The starting design was a 73-residue minibinder that laid its first and third helices against a largely helical face of a bacterial phosphomevalonate dehydratase small subunit-like domain-containing protein.

Target: MRGGSDSMSSNNKKNITIGRGLVAGIAEGEALVSRESLVWSHGVDPTTGKIDDVRVSICGECVKDKILIYPIGKGSTSGATWMLEAVRCGNGPKAIINNETELIIVAGAVLSQKLYGKNIPVIDRTDKDLTEEIKTGDIVRVDGVKGIVEVVKRV

Starting design: DDDDEKLFRKLKKYIDKFVEFLEKNKKKGDDEELKKFIKELKDEADDEKLKEIIKILYEVGKYVLKIFGKDDQ

Binder helix 1 ran past target Arg88, Glu85, Leu84, Thr81 and Thr77 to Leu103. Helix 3 covered a mostly hydrophobic strip from target Leu103 to Leu115, and its Tyr63 hydrogen-bonded to the backbone of target Leu22. All structures and binding outcomes were computed rather than measured. Each mutant was built from, and compared with, the best design so far (the template). Mutations always refer to the binder.

Mutant p.Phe8Leu+p.Glu20Trp+p.Glu59Lys altered both helices. Phe8 had lain against target Glu85 and Arg88, Glu20 had touched Thr77, and Glu59 had formed a salt bridge with Lys114. The predicted effect on affinity was detrimental. The binder shifted: Leu8 kept only Arg88, Trp20 stayed on Thr77, Lys59 found no stable partner, and binder Lys12 left Thr81. Placing a positive charge near Lys114 may have contributed, although it was not tested alone.

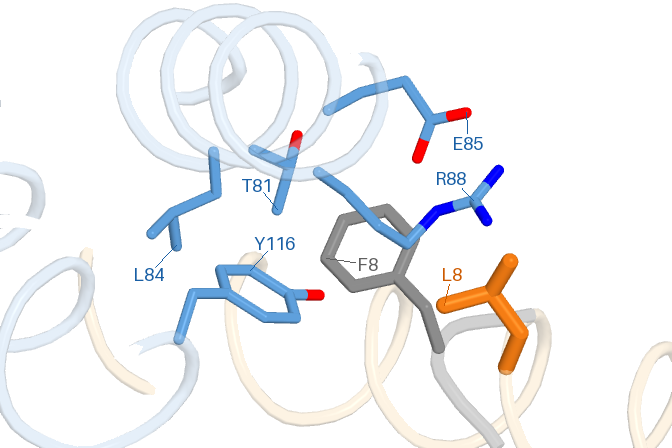
Position 8 in p.Phe8Leu near target Leu84, Glu85 and Arg88, with the old side chain gray, the new one orange and target residues blue. These views use one predicted model apiece and draw its polar contacts as dashes; a bond that most other predictions lack is treated as absent in the text.

In p.Ile15Val+p.Val19Ile+p.Ile54Ala, Ile15 had rested on target Thr81 and Leu84, Val19 on Thr77 and Ile104, and Ile54 on no target residue. Against the template, this mutant likely won on binding, and it was carried forward. Val15 added target Leu111 to its contacts and Ile19 added Ala80, while Ala54 remained off the interface. Binder Leu11 also reached Leu115, and Lys12 paired with Glu85. Trading bulk between successive helical turns may have seated helix 1 better, but no mutation could be credited individually.

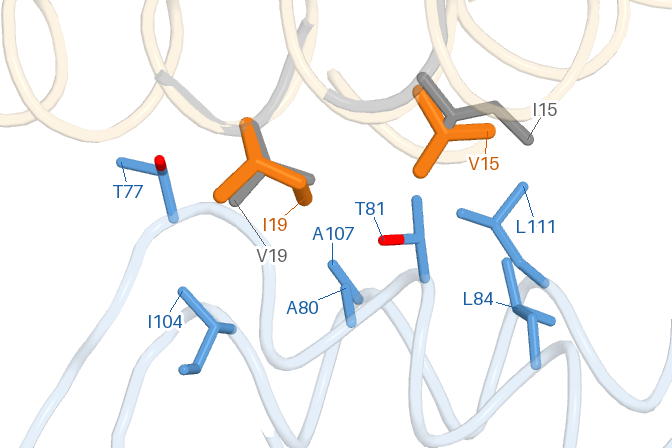
Mutations p.Ile15Val and p.Val19Ile among target Thr77, Ala80, Thr81, Leu84, Ile104 and Leu111.

Mutation p.Phe8Gln replaced the ring lying on target Glu85 and Arg88 with an amide. Modelled binding moved upward, and this became the template. Gln8 retained only the Arg88 contact, as Leu8 had, so packing did not explain the gain. A polar side chain plausibly suited these charged surroundings better.

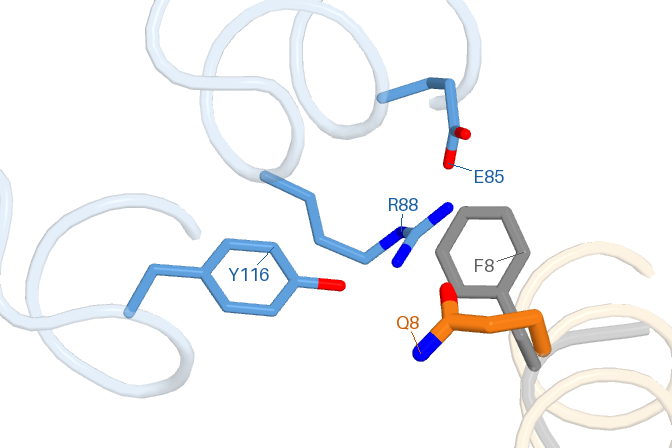
Mutation p.Phe8Gln beside target Glu85, Arg88 and Tyr116.

Mutation p.Ile56Ala shortened a helix 3 residue that had been nestled against target Lys114 and Leu115. The expected effect on affinity was strongly detrimental. Ala56 merely grazed Lys114 and no longer reached Leu115, suggesting that isoleucine had supplied important hydrophobic cover for the leucine and the lysine's aliphatic stem.

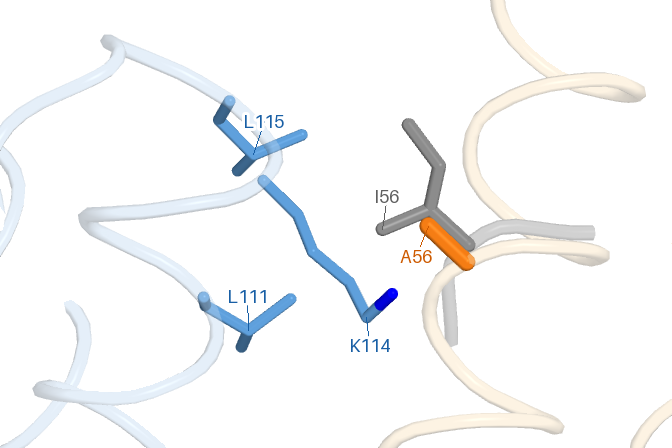
Mutation p.Ile56Ala beside target Leu111, Lys114 and Leu115.

Mutant p.Lys26Val+p.Phe68Arg changed two neighbors of target Leu103, of which Phe68 had also covered Glu102 and Val106. It likely lost to the template on binding by a wide margin. Val26 still met Leu103, but Arg68 only brushed it. The binder moved, bringing Phe18 onto target Leu111 while Gln8, Leu11 and Lys12 lost their packing on Arg88, Leu115 and Thr81, respectively. A flexible, charged arginine was probably a poor substitute for the ring on this mostly nonpolar patch.

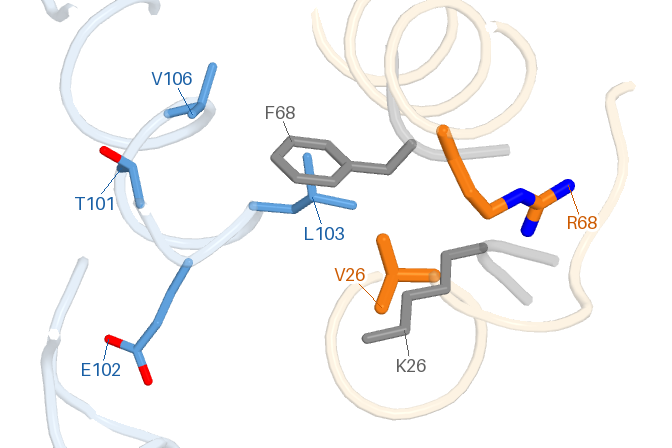
Mutations p.Lys26Val and p.Phe68Arg near target Glu102, Leu103 and Val106.

In p.Glu23Pro+p.Phe68Trp+p.Asp71Pro, Glu23 had lightly touched target Leu103 and Ile104, Phe68 had covered Glu102, Leu103 and Val106, and loop residue Asp71 had lacked a regular partner. Predicted binding fell sharply. The complex could not be modelled reliably, so no new contacts could be assigned. Proline, which lacks a backbone amide hydrogen, may have disrupted helix 1 at position 23, though the other mutations could also have contributed.

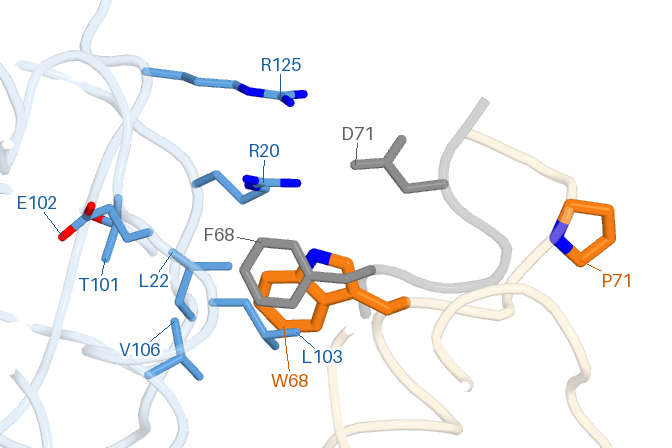
Mutations p.Phe68Trp and p.Asp71Pro with target Arg20, Leu22, Glu102, Leu103 and Val106.

Mutant p.Leu11Phe+p.Ile56Leu+p.Val60Ile reshaped a hydrophobic cluster in which Leu11 had met target Leu115, Ile56 had met Lys114 and Leu115, and Val60 had met Val110, Leu111 and Lys114. The computed effect on affinity was highly unfavorable. Phe11 and Leu56 kept the same partners, but Ile60 lost Lys114. Binder Glu23 settled onto Leu103, while Gln8 left Arg88 and Val15 left Leu84. The added bulk may have pried part of helix 1 away.

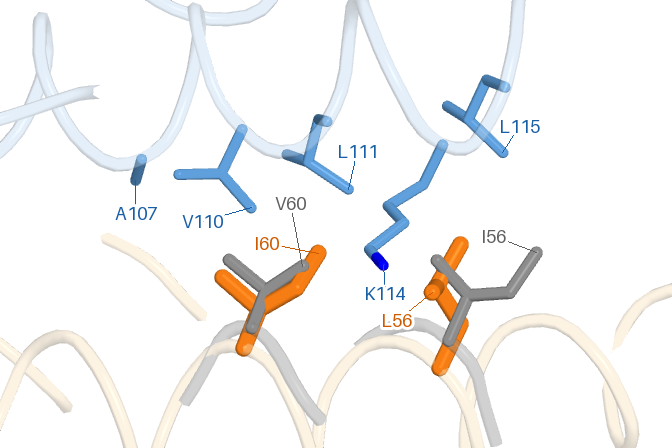
Mutations p.Ile56Leu and p.Val60Ile against target Val110, Leu111, Lys114 and Leu115.

Mutation p.Leu22Tyr enlarged a helix 1 residue that had rested on target Leu103. Against the template, it was predicted to lose heavily on binding. No dependable binding arrangement emerged. The larger, hydroxyl-bearing ring presumably did not fit the space that leucine had filled.

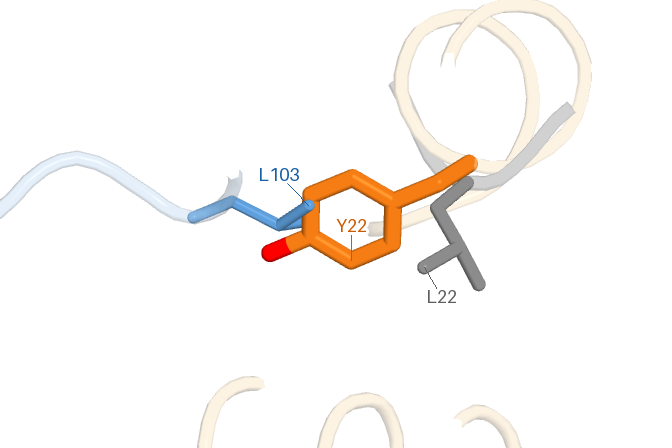
Mutation p.Leu22Tyr near target Leu103, with the mutant superimposed on the template's pose.

In p.Asp16Asn+p.Val60Thr, Asp16 had hydrogen-bonded to target Thr81, and Val60 had contacted Val110, Leu111 and Lys114. Per the model, binding moved upward, and the pair entered the template. Asn16 preserved the hydrogen bond, and Thr60 stayed on Val110 and Leu111 but not Lys114. The contacts did not account for the gain. Both mutations roughly conserved shape, and removing a charge at the interface may have eased its burial, but their contributions were not separated.

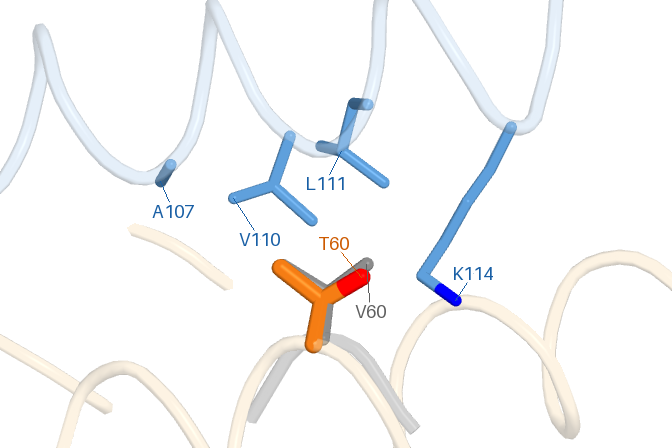
Mutation p.Val60Thr against target Ala107, Val110, Leu111 and Lys114.

Mutation p.Ile67Asp introduced a carboxylate where helix 3 had leaned on target Leu22. The predicted effect on affinity was severely detrimental. Asp67 made no lasting contact, and binder Val15 lost target Leu111. A short, charged side chain evidently could not replace the nonpolar packing against this strand.

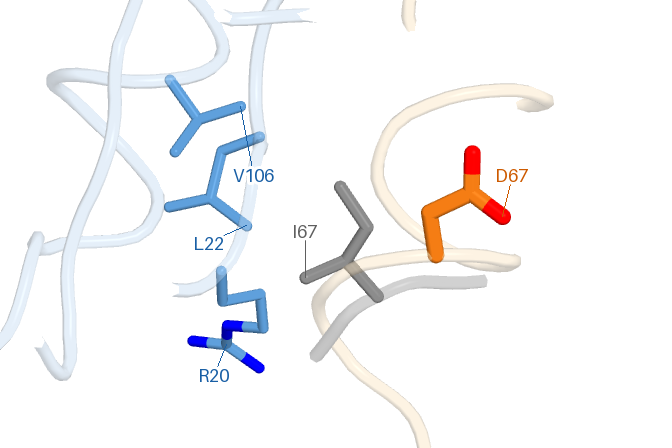
Mutation p.Ile67Asp near target Arg20, Leu22 and Val106.

In p.Val15Leu+p.Glu20Val+p.Phe68Leu, Val15 had touched target Thr81, Leu84 and Leu111, Glu20 had touched Thr77, and Phe68 had spanned Glu102, Leu103 and Val106. The mutant likely fell far behind the template on binding. Leu15 met Leu84 and Leu115 instead, Val20 lost contact, and Leu68 held only Leu103. Binder Leu11 left Leu115, and Gln8 lost both Arg88 and a hydrogen bond to target Tyr116 present in the template. Crowding at position 15 and reduced coverage at 68 were both plausible causes.

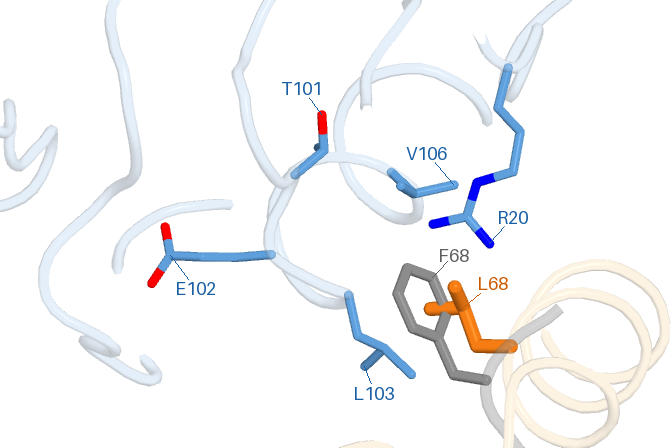
Mutation p.Phe68Leu near target Glu102, Leu103 and Val106.

Mutant p.Glu20Ala+p.Asp72Tyr changed Glu20, which had lain on target Thr77, and Asp72, a loop residue without a stable partner. Modelled binding moved neither up nor down appreciably, and the template was retained. Ala20 only skimmed Thr77 and Tyr72 remained unengaged, suggesting that the Glu20 contact contributed little.

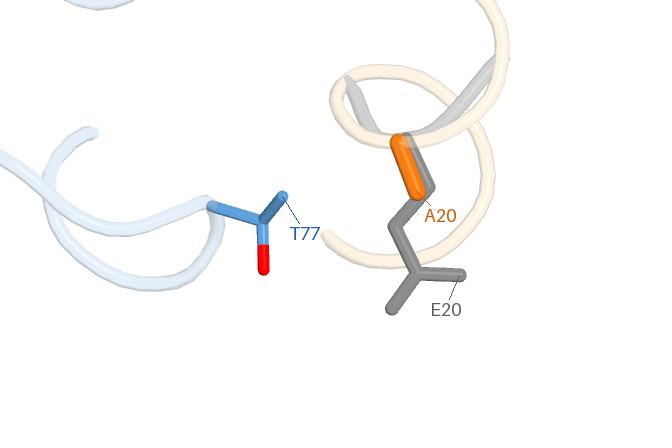
Mutation p.Glu20Ala beside target Thr77.

Mutant p.Asp3Ala+p.Asp31Ile removed acidic residues from helices 1 and 2, neither of which had steadily touched the target. The expected effect on affinity was strongly detrimental. The new side chains also stayed clear, yet binder Gln8 lost Arg88 and Tyr116 and Leu11 lost Leu115, while Thr60 gained Ala107. Direct contacts offered no explanation. Aspartates often stabilize the beginnings of helices, so an indirect structural effect was possible.

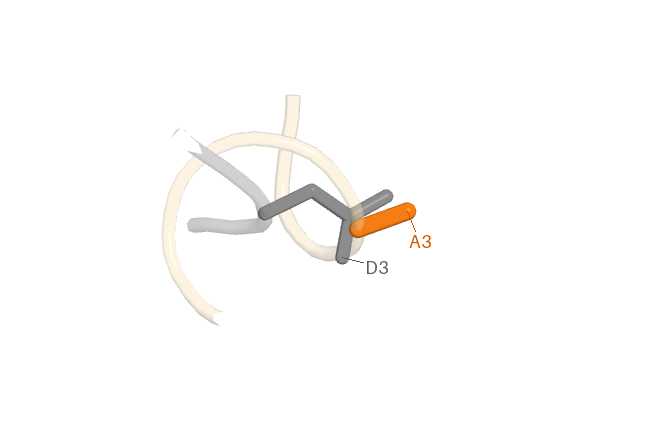
Mutation p.Asp3Ala, with no target residue near enough to be shown.

Mutation p.Asp1Gly removed the side chain of the N-terminal residue, which had no persistent target contact. It likely tied with the template on binding and was not adopted. Gly1 was equally uninvolved, as might be expected of a loose terminus.

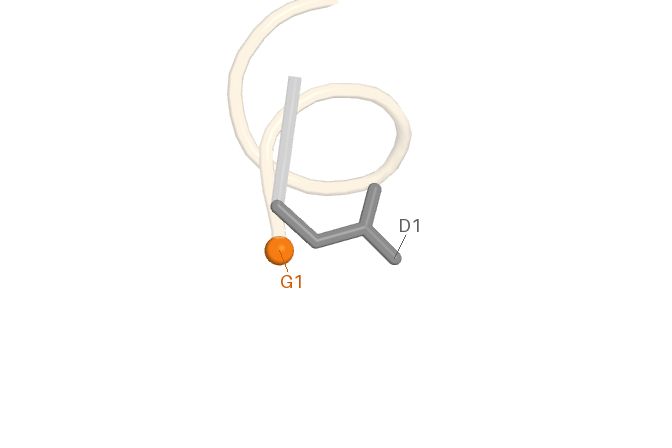
Mutation p.Asp1Gly, with no target residue in drawing range.

Mutation p.Lys28Thr altered the end of helix 1, where lysine had not engaged the target. Predicted binding stayed about level, and the template stood. Thr28 likewise found no partner, so this position probably lay outside the binding surface.

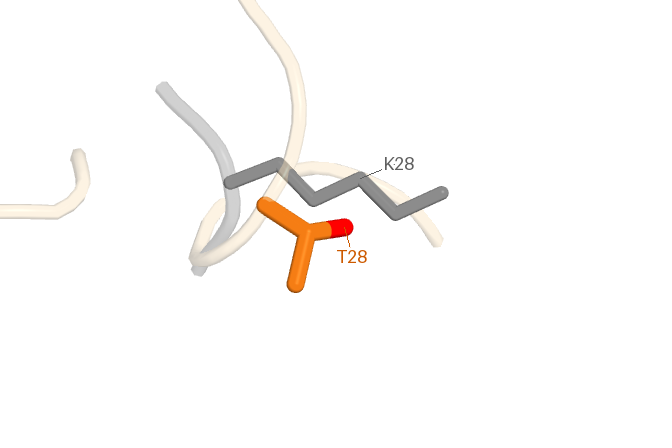
Mutation p.Lys28Thr, with no target residue close enough to appear.

In p.Phe18Leu+p.Glu32Asp+p.Phe68Trp, Phe18 had rested on target Leu111 in the template, Glu32 had lacked a target partner, and Phe68 had covered Glu102, Leu103 and Val106. The computed effect on affinity was a large loss. Trp68 kept those contacts and Asp32 remained unengaged, but Leu18 fell short of Leu111. Binder Asn16 lost its hydrogen bond to Thr81, while Thr60 gained Ala107. Weaker anchoring of helix 1 was a reasonable inference, although strain from tryptophan could not be excluded.

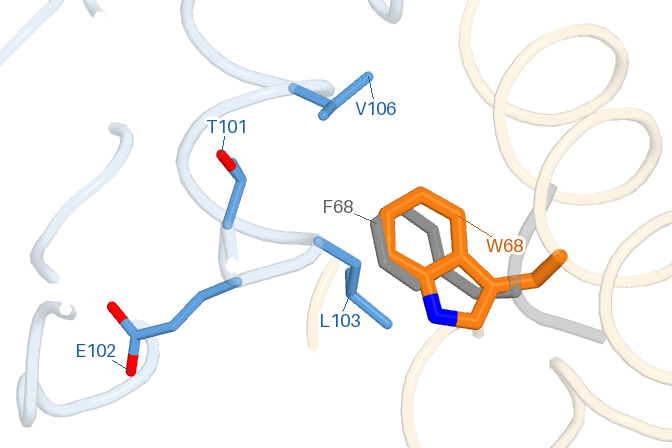
Mutation p.Phe68Trp against target Glu102, Leu103 and Val106.

The best design overall was p.Phe8Gln+p.Ile15Val+p.Asp16Asn+p.Val19Ile+p.Ile54Ala+p.Val60Thr. It was predicted to bind far better than the starting design, with a confidently modelled interface.

Final design: DDDDEKLQRKLKKYVNKFIEFLEKNKKKGDDEELKKFIKELKDEADDEKLKEIAKILYETGKYVLKIFGKDDQ

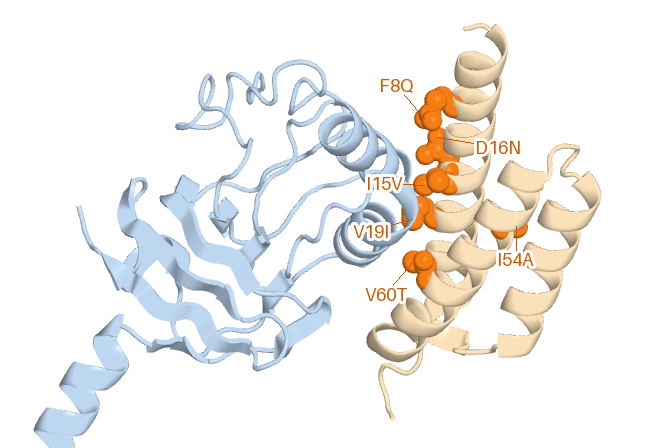
The final complex, with the target pale blue, the binder pale orange and side chains differing from the start as orange spheres.

The predictions favored closely fitted nonpolar side chains over the target's hydrophobic face. Single mutations gave the clearest support for binder Ile56 on target Lys114 and Leu115, binder Leu22 on Leu103, and Ile67 on target Leu22. Combined mutants were consistent with a preference for leucine at 11, compact valine at 15, isoleucine at 19, valine-sized threonine at 60 and phenylalanine at 18 and 68. Binder Leu57, Tyr63 and Val64 completed this surface but were never varied.

Toward the polar rim, the predictions favored Gln8 by target Arg88 and Tyr116, in a design that also paired Lys12 with Glu85 and Asn16 with Thr81. Positions 1, 20, 28 and 72 tolerated the changes made in the neutral mutants. The predictions disfavored shrinking position 56 to alanine, enlarging 22 to tyrosine and placing an acid at 67. Less certainly, they argued against extra bulk around target Leu111 and Leu115, proline within helix 1, lysine facing Lys114, and replacing Asp3 and Asp31 together despite their lack of target contacts.